# An antibody Fv against a DUF3144 domain-containing protein

The target was a DUF3144 domain-containing protein, and the sequence used may represent just one domain of it. The binder was an antibody Fv, made of a heavy variable domain (VH) and a light one (VL).

Target sequence: MEVTNEEPEQTTGLTQGDLAMAAYALAETFNSYLEQYEAEDYGELSKEQMESSMDSLRTAFSKFDAILKAMKPQEEE

Starting Fv: VH: DVQLQESGPSLVKPSQTLSLTCSVTGDSITSRDWSWIRKFPGNRLEYMGYVEKNGKTFYNPSLKSRISITRDTSKNQYYLDLNSVTTEDTATYYCANRRLEYWGQGTLVTVSA VL: DIVLTQSPATLSVTPGNSVSLSCRASQSVRFFLHWYQQKSHESPRLLIKYIRKSESGIPSRFSGSGSGTDFTLSINSVETEDFGMYFCQQSFTSNPTFGGGTKLEIK

Predicted starting complex, target first:
């Protein structure tokens, strides 16, 4: 993954806040799927399909998190 | 029940290609993602890579130029090829599913002149 | 790459006592941290996933805790069958990595 300190808004129109919200949504969706998976409640998915969806969500979450980490840290703590 | 078994040579010479087979029973290899892991002398584990059920692969960047993971769905097998080996590739090689829930027994491969 | 540092490298314990094994990540892996046990001449066995979720069939004396970069595997009242190697592993990034391991041995 290529990481840069450039502000995403200047290249894509996406703000740091937009990326943070997307990462949050991905993590929340992963946790929801994990709860279903642990309860063995796959709905209309097979166990393997649920696992694949969770892997995709984690991958996306990790990529967004890496972009956010590459941005300069907020100095509020 | 899903079971995995590694097979292949136990001795490979430097500069050759290390080739291993993982035979899977109890499930179709197209229903899951499958991986290769190795354990070096001194107990260090390395995640080498995986192949997804759709055939897409991921390789550890440290191995990317040398590693290939492939499948033969008719034999329910997947394979590891590691090119240009050196003595530093001596390890116990394991096949496993991507989530590392099911592991083979492991096979020791020694790379020696 | 995310480096996972396990400490101590070796932990000697008398059966019946409790121990804690440490895993520290070079950067946050969020909750994508897992623990494996490997006894001599056996393959690794998944014990704990996502920090604290026990795999099916794992004795309740094993538990996990932590967050982000600092994680602990706790074994309450170690039994003789527990001796062996313990590894942490992160699955957060596209390049999963393992810790260097802790050897749990009889004192």
């Amino acid at each position: 993954m290529e990481v840069t300190n450039e502000e995403p808004e200047q290249t894509t129109g996406l703000t740091q806040g937009d990326l943070a919200m997307a990462a949050y949504a991905l993590a929340e969706t992963f946790n929801s799927y994990l709860e279903q998976y642990e309860a063995e409640d796959y709905g209309e998915l097979s166990k393997e399909q649920m696992e694949s969806s969770m892997d995709s969500l984690r991958t996306a979450f990790s990529k967004f998190d890496a972009i956010l980490k590459a941005m300069k840290p907020q100095e509020e703590e | 029940d899903v079971q995995l078994q590694e097979s292949g040579p136990s001795l490979v010479k430097p500069s050759q290609t290390l080739s291993l087979t993982c035979s899977v029973t109890g499930d179709s290899i197209t229903s899951r993602d499958w991986s290769w892991i190795r354990k070096f002398p001194g107990n260090r584990l390395e995640y080498m890579g995986y192949v997804e059920k759709n055939g897409k692969t991921f390789y550890n960047p440290s191995l990317k130029s040398r590693i290939s993971i492939t499948r033969d769905t008719s034999k329910n097998q997947y394979y590891l090829d590691l090119n240009s080996v050196t003595t530093e590739d001596t390890a116990t090689y394991y096949c496993a599913n991507r989530r590392l829930e099911y592991w083979g027994q492991g096979t020791l491969v020694t790379v020696s002149a | 790459d995310i480096v996972l540092t396990q400490s101590p490298a070796t932990l000697s314990v008398t059966p019946g006592n409790s121990v804690s094994l440490s895993c520290r990540a070079s950067q946050s892996v969020r909750f994508f941290l897992h623990w494996y046990q490997q006894k001599s001449h056996e393959s690794p066995r998944l014990l704990i996933k996502y920090i604290r979720k026990s795999e099916s069939g794992i004795p309740s004396r094993f538990s996990g805790s932590g967050s982000g970069t600092d994680f602990t595997l706790s074994i309450n009242s170690v039994e003789t069958e527990d001796f062996g190697m313990y590894f942490c592993q992160q699955s957060f990034t596209s390049n999963p990595t393992f810790g260097g391991g802790t050897k749990l041995e009889i004192k």

The site on the target was almost entirely helical. It combined the hydrophobic and aromatic residues Ala27, Phe30, Leu34, Tyr37, Met54 and Phe61 with the polar Asn31, Ser52 and Ser62. Its acidic residues were Glu38, Glu51, Asp55, Asp65 and, in a loop, Glu40, and its basic ones were Lys47, Arg58 and Lys69.

Every structure and change in binding described here came from a computational model, not from measurement. Each trial altered the baseline, meaning the best design up to that point, and was compared with it. Antibody residues are labelled VH or VL and numbered sequentially along each chain; residues without a chain label belong to the target.

## Trial 1: VL Arg30→Tyr

VL Arg30, in CDR-L1, lay against the target's Phe61 and formed a salt bridge with Asp65. With tyrosine in its place, predicted affinity was about the same, and the baseline stood. The new ring packed against Phe61 and Asp65, and the tyrosine hydrogen-bonded to the latter. A neutral polar contact and some added packing apparently made an even trade for the ion pair.

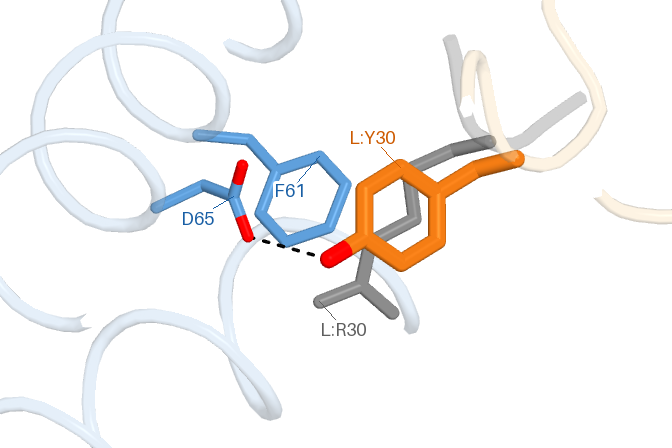
VL Arg30→Tyr beside Phe61 and Asp65, with the old side chain in gray, the new one in orange and the target's residues in blue. In every panel, a dashed line is a polar contact in that particular model; the text goes by what most predictions agree on, which may be fewer bonds.

## Trial 2: VH Lys53→Tyr

VH Lys53, in CDR-H2, only grazed Ser52. Its replacement by tyrosine was predicted to be harmless but no help, and was not kept. The tyrosine made equally slight contact with Ser52, probably because this position lay too far out for a ring to find a surface to cover.

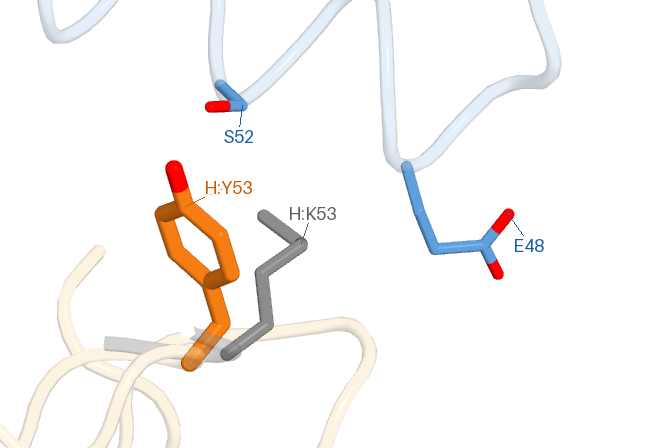
VH Lys53→Tyr, shown with the target's Glu48 and Ser52.

## Trial 3: VH Ser31→Arg

VH Ser31, in CDR-H1, made marginal contact with Glu48. The arginine variant underperformed in silico and was discarded. It could not be placed on the target with confidence, so there were no reliable contacts to explain the decline. A nearby glutamate was evidently no guarantee that an added positive charge would help.

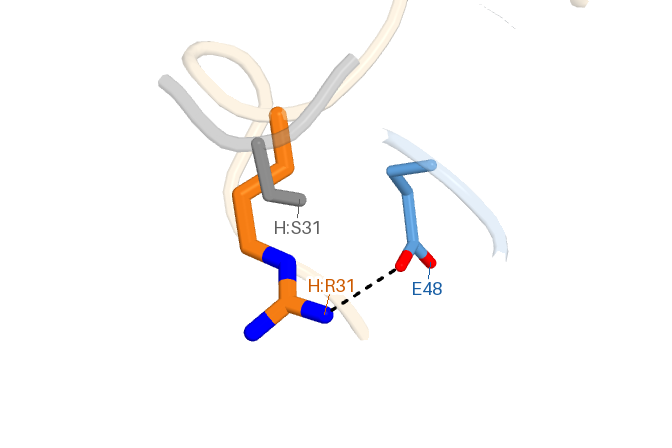
VH Ser31→Arg near the target's Glu48.

## Trial 4: VH Lys53→Thr

The lysine at the fringe of Ser52 was next replaced by the short, branched threonine. The model rated this variant level with the baseline, which stayed. VH Thr53 had no consistent contact with the target, although the backbone of VL Phe92 gained a hydrogen bond to Arg58. The similar results for lysine, tyrosine and threonine suggested that this position contributed little.

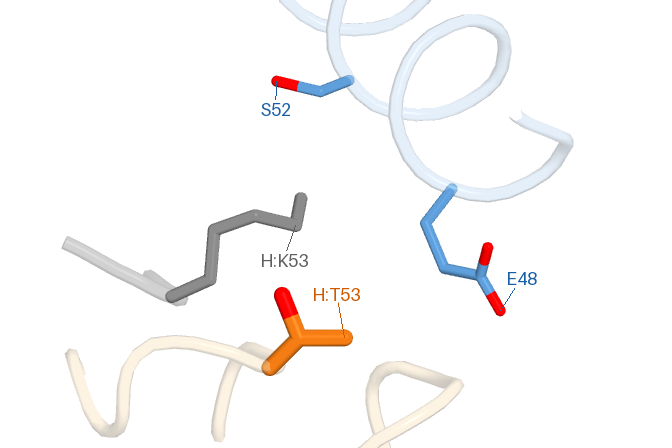
VH Lys53→Thr, with Glu48 and Ser52 of the target.

## Trial 5: VL Tyr50→Phe

VL Tyr50, in CDR-L2, rested on Phe30 and Leu34. Phenylalanine keeps the ring and removes only the hydroxyl. Predicted affinity fell, and the tyrosine was retained. The variant's binding arrangement was uncertain, and the tyrosine's packing contacts did not explain the loss. The hydroxyl may have helped to position the ring or its loop.

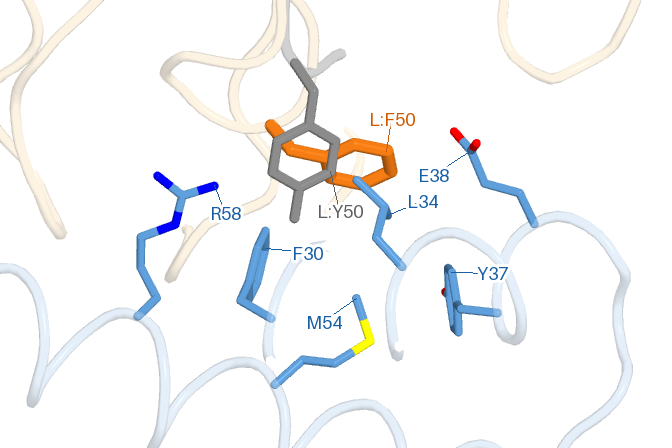
VL Tyr50→Phe among the target's Phe30, Leu34, Tyr37, Glu38, Met54 and Arg58.

## Trial 6: VH Arg99→Ile

VH Arg99, in CDR-H3, formed a salt bridge with Asp55. Isoleucine here was predicted to be harmful and was rejected. The model did not settle on a dependable complex for it. A hydrocarbon side chain cannot pair with a carboxylate, so the loss of a charged anchor on this acidic stretch was a plausible cause.

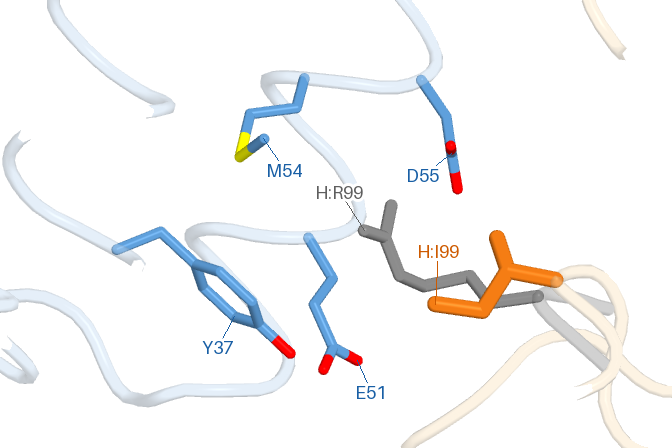
VH Arg99→Ile, with the variant overlaid on the earlier design's pose, near Tyr37, Glu51, Met54 and Asp55.

## Trial 7: VL Gln27→Tyr

VL Gln27, in CDR-L1, just brushed Lys69. Exchanging it for tyrosine left predicted affinity essentially unchanged, and the glutamine stayed. The ring did pack against Lys69, but a contact with a flexible lysine at the rim of a site often buries too little surface to matter.

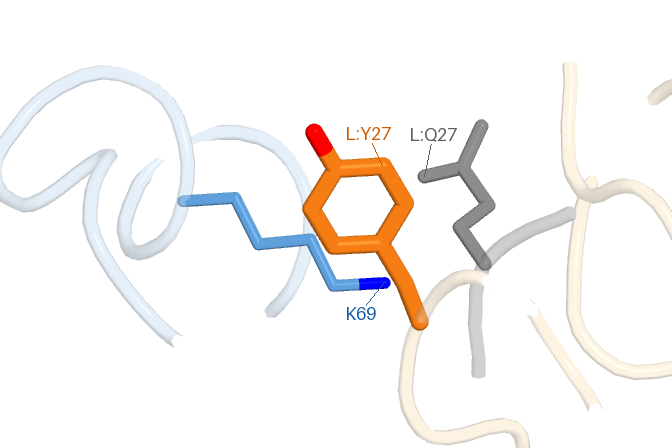
VL Gln27→Tyr next to the target's Lys69.

## Trial 8: VH Ser31→Asn

VH Ser31, with its faint contact to Glu48, was replaced by asparagine. The variant performed much like the baseline in silico and was not adopted. VH Asn31 skimmed Glu48 and Glu51 without engaging either. Unlike arginine, this small, neutral residue was tolerated, perhaps because it changed so little.

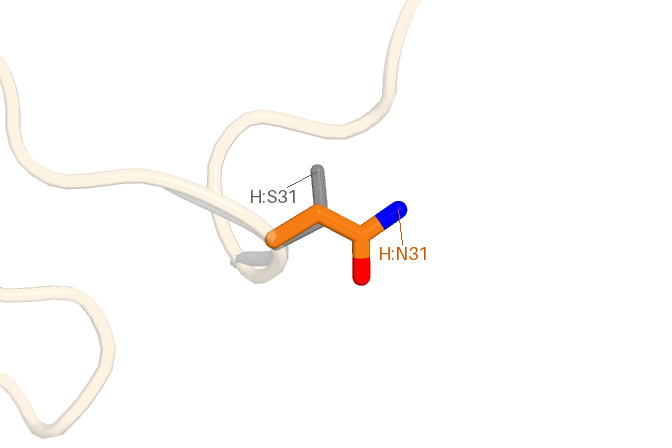
VH Ser31→Asn, with the old binder overlaid on the new pose and no target residue close enough to be drawn.

## Trial 9: VL Phe32→Trp

VL Phe32, in CDR-L1, packed against Phe30, Arg58 and Phe61. With tryptophan, predicted affinity rose sharply, and the variant became the baseline.

VL Trp32 touched the same residues. Its larger indole probably filled the space among them more completely, and tryptophan suits both aromatic neighbours and the flat, charged end of an arginine. The surrounding interface also adjusted. VH Arg99 gained a salt bridge with Glu51, VL Phe31 reached Leu34, and VH Asp33 no longer sat close to the like-charged Asp55. VL Lys49 exchanged its salt bridge with Glu38 for a hydrogen bond to Tyr37, while VL Arg30 lost its salt bridge with Asp65. Some of the benefit may therefore have come from better seating of the whole Fv.

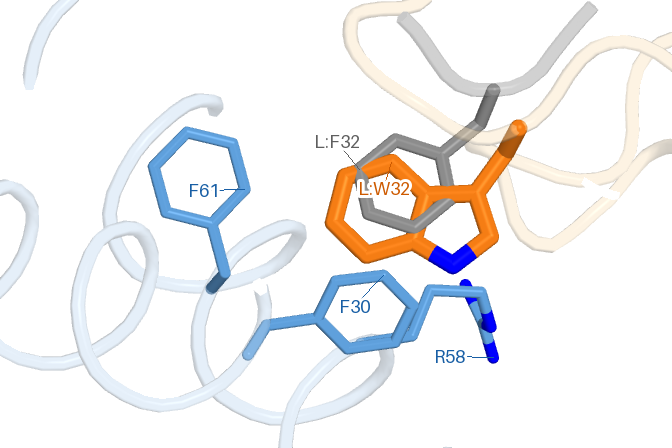
VL Phe32→Trp with the target's Phe30, Arg58 and Phe61.

## Trial 10: VL Phe92→Leu

VL Phe92, in CDR-L3, lay against Phe61, Ser62 and Asp65, and its backbone hydrogen-bonded to Arg58 and Ser62. Leucine was predicted to be helpful and was carried forward. It preserved the backbone bonds and the packing on Phe61 and Ser62, but no longer touched Asp65. The smaller side chain may have fitted more easily beside the new tryptophan, or spared Asp65 a nonpolar neighbour. The contacts did not settle which, if either, applied.

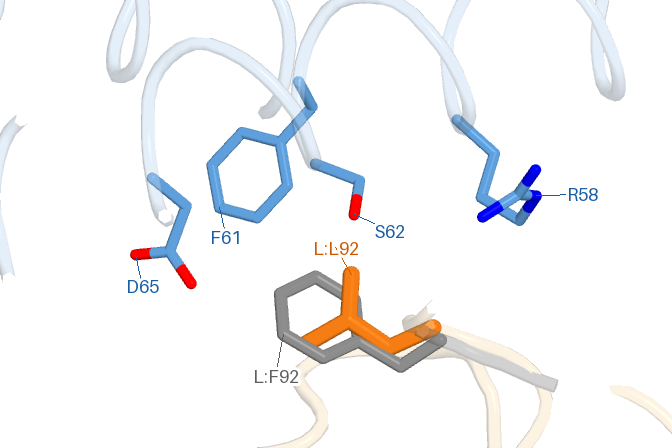
VL Phe92→Leu alongside Arg58, Phe61, Ser62 and Asp65 of the target.

## Trial 11: VH Arg98→Gly

VH Arg98, in CDR-H3, sat near the target's Arg58, bringing like charges together. Removing its side chain made no appreciable difference to predicted binding, so the baseline was unchanged. VH Gly98 made no lasting target contact. Either the repulsion had been weak, or its relief was offset by the flexibility that glycine gives a loop.

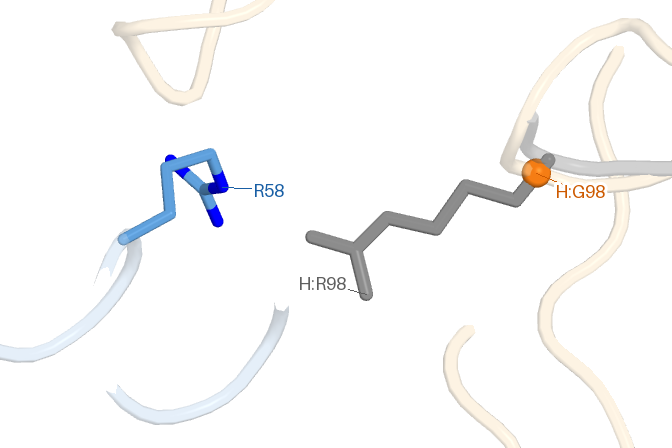
VH Arg98→Gly near the target's Arg58.

## Trial 12: VL Lys49→His

VL Lys49, a framework residue just before CDR-L2, packed against Tyr37 and hydrogen-bonded to it. The histidine variant was less likely to bind, by the model, and was dropped.

VL His49 hydrogen-bonded to Glu38 instead, and the Fv shifted on the target. VH Arg98 took over the salt bridge with Asp55 from VH Arg99, and VH Glu52 came near that same aspartate. VL Lys53 gained contact with Leu34, but VL Phe31 lost it, and VL Tyr50 left Tyr37. The long, positive lysine had probably helped hold the Fv in register, a role that the shorter, mostly neutral histidine could not fill.

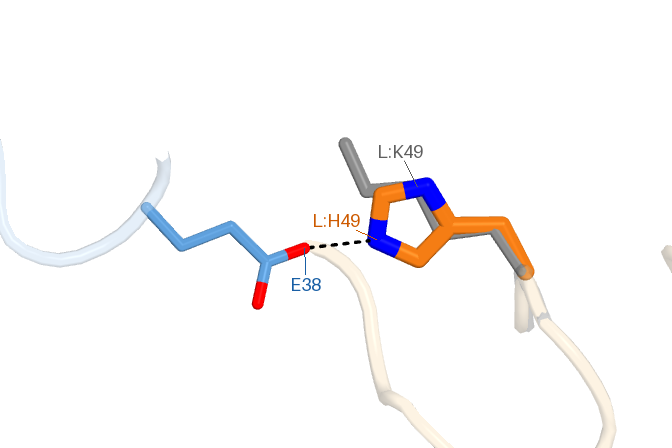
VL Lys49→His by the target's Glu38, with the old binder overlaid on the new pose.

## Trial 13: VL Arg30→Leu

In the baseline at this stage, VL Arg30 only packed against Phe61. Leucine scored neither above nor below it in the model and was not kept. VL Leu30 maintained the contact with Phe61. Together with trial 1, this suggested that the position needed some nonpolar surface for that ring but did not need a charge.

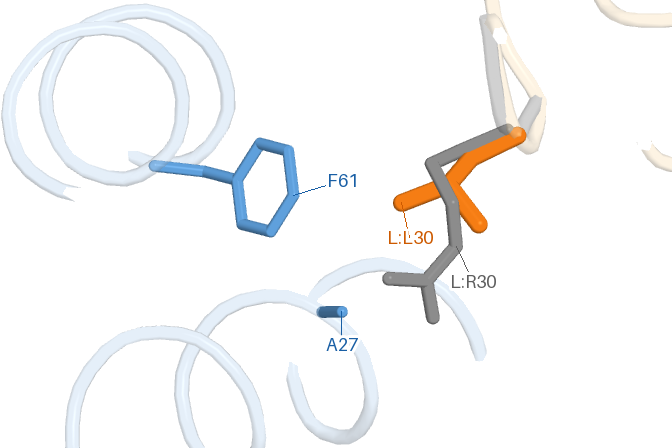
VL Arg30→Leu with the target's Ala27 and Phe61.

## Trial 14: VL Arg52→Ile

VL Arg52, in CDR-L2, lay along Glu38 and formed a salt bridge with it. Predicted affinity fell steeply with isoleucine, and the arginine remained. The Fv adopted a different pose, in which VL Ile52 packed against Arg58. The ion pair had probably fixed the orientation of the Fv at this acidic edge of the site, which a purely hydrophobic residue could not do.

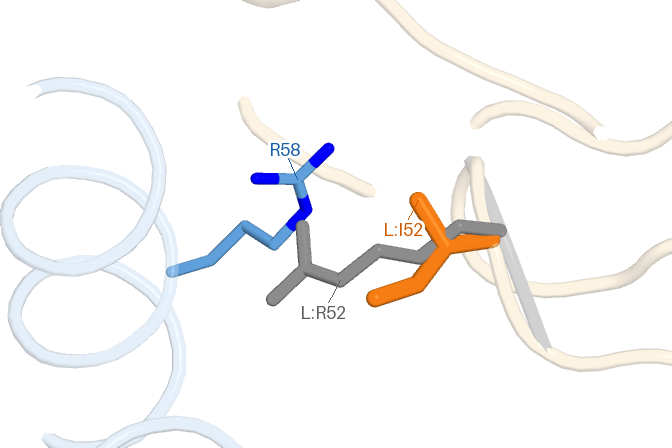
VL Arg52→Ile by the target's Arg58, with the old binder overlaid on the new pose.

## Trial 15: VL Arg30→Tyr, Phe31→Trp and Ser94→Asp

Three replacements were made together. In CDR-L1, VL Arg30 touched Phe61, and VL Phe31 covered Ala27, Phe30, Asn31 and Leu34. In CDR-L3, VL Ser94 had no regular partner on the target. The combination outperformed the baseline in silico, and all three were carried forward.

VL Tyr30 packed against Phe61 and Asp65 and hydrogen-bonded to Asp65. VL Trp31 kept the phenylalanine's contacts and added a hydrogen bond to Asn31, as an indole NH allows. VL Asp94 formed a salt bridge with Arg58, while the backbone of VL Leu92 lost its bond to Ser62. Each new residue thus offered a complementary polar group, but none could be credited individually. The tyrosine alone had been neutral on the starting design.

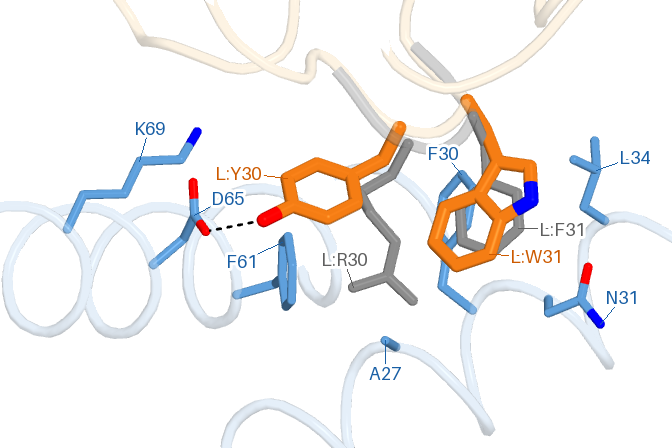
VL Phe31→Trp and Arg30→Tyr against Ala27, Phe30, Asn31, Leu34, Phe61, Asp65 and Lys69.

## Trial 16: VH Ser31→Lys

VH Ser31 now had no persistent contact with the target. Predicted affinity held steady when it became lysine, and the serine was kept. VH Lys31 found no partner either. Positive charge alone was therefore an unlikely explanation for the arginine result in trial 3, although the baseline had changed since then.

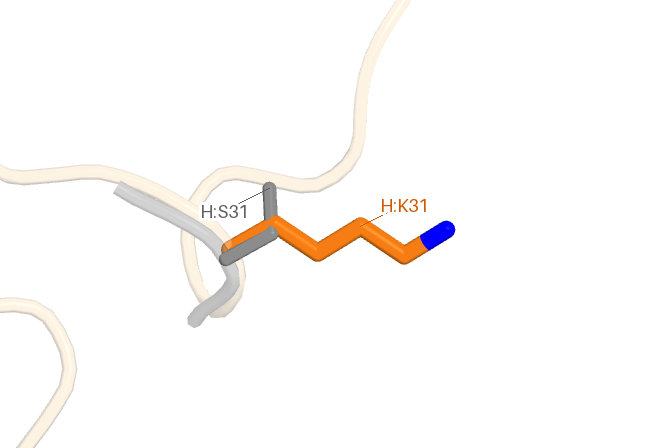
VH Ser31→Lys, with no target residue near enough to be drawn.

## Trial 17: VL Thr93→Gly

VL Thr93, in CDR-L3, made only glancing contact with Arg58. Glycine was predicted to be neutral, and the baseline remained. The backbones of VL Gly93 and VL Ser91 gained hydrogen bonds to Arg58, but VL Asp94 lost its salt bridge to it. The loop seemed to have exchanged one way of holding this arginine for another of similar worth.

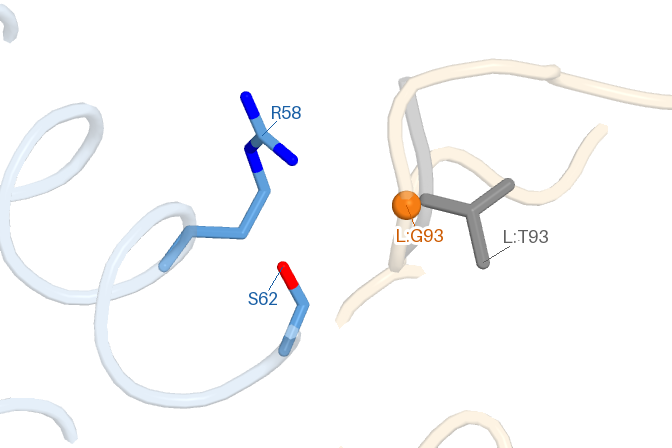
VL Thr93→Gly beside the target's Arg58 and Ser62.

## Trial 18: VL Tyr30→Arg, Trp31→Phe and Trp32→Phe

These replacements returned CDR-L1 to its starting sequence. VL Tyr30 had packed on Phe61 and Asp65, VL Trp31 on Ala27, Phe30, Asn31 and Leu34, and VL Trp32 on Phe30, Arg58 and Phe61. The first two also hydrogen-bonded to Asp65 and Asn31, respectively. The variant scored far below the baseline in the model and was rejected.

Those hydrogen bonds disappeared. VL Arg30 touched only Phe61, VL Phe31 missed Ala27, and VL Phe32 no longer reached Phe61. VL Leu92 regained its backbone bond to Ser62 but stopped packing on it. Thinner coverage of the hydrophobic surface was a likely cause. This agreed with trial 9, although the loss could not be divided among the three replacements.

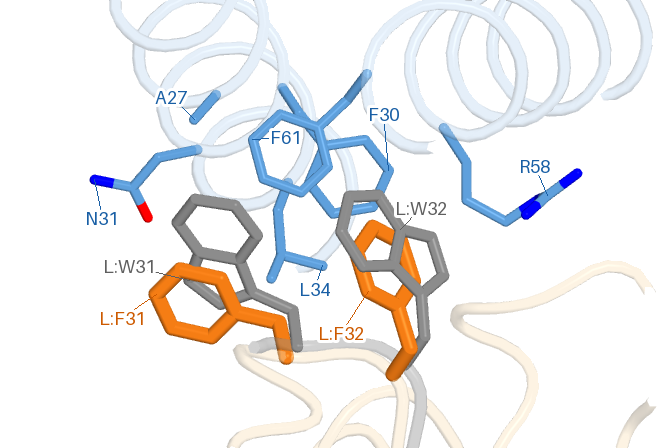
VL Trp31→Phe and Trp32→Phe with the target's Ala27, Phe30, Asn31, Leu34, Arg58 and Phe61.

## The best design

The best design was the one from trial 15. It carried VL Arg30→Tyr, Phe31→Trp, Phe32→Trp, Phe92→Leu and Ser94→Asp, with VH unchanged. Its predicted affinity was far above that of the starting Fv, and its interface was modelled with confidence.

Final Fv: VH: DVQLQESGPSLVKPSQTLSLTCSVTGDSITSRDWSWIRKFPGNRLEYMGYVEKNGKTFYNPSLKSRISITRDTSKNQYYLDLNSVTTEDTATYYCANRRLEYWGQGTLVTVSA VL: DIVLTQSPATLSVTPGNSVSLSCRASQSVYWWLHWYQQKSHESPRLLIKYIRKSESGIPSRFSGSGSGTDFTLSINSVETEDFGMYFCQQSLTDNPTFGGGTKLEIK

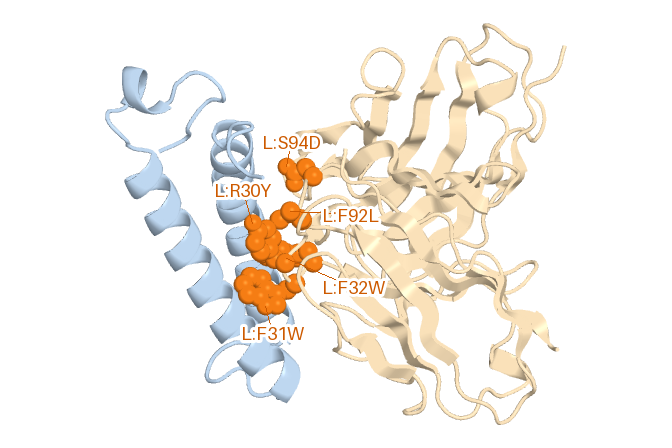
The whole final complex, with the target in pale blue, the binder in pale orange and the side chains that differ from the start as orange spheres.

## What the target wanted from a binder

The predictions favored large aromatic side chains over the surface formed by Phe30, Leu34 and Phe61. The clearest case was tryptophan at VL 32, between Phe30, Arg58 and Phe61. Tyrosine was preferred to phenylalanine at VL 50, and leucine to phenylalanine at VL 92, so ring size alone was not the rule. VL Tyr30, Trp31 and Asp94, which offered polar partners to Asp65, Asn31 and Arg58, were favored as a group.

Around that core, the model favored long, positive side chains: VL Arg52 at Glu38, VH Arg99 at Glu51 and Asp55, and VL Lys49 at Tyr37 and, in the final complex, Glu51. The replacements to avoid were isoleucine for either arginine and histidine for the lysine, along with arginine at VH 31. The other changes tried at VH 31, 53 and 98 and at VL 27 and 93 brought no predicted gain, even when they added a contact or removed a like-charge pairing.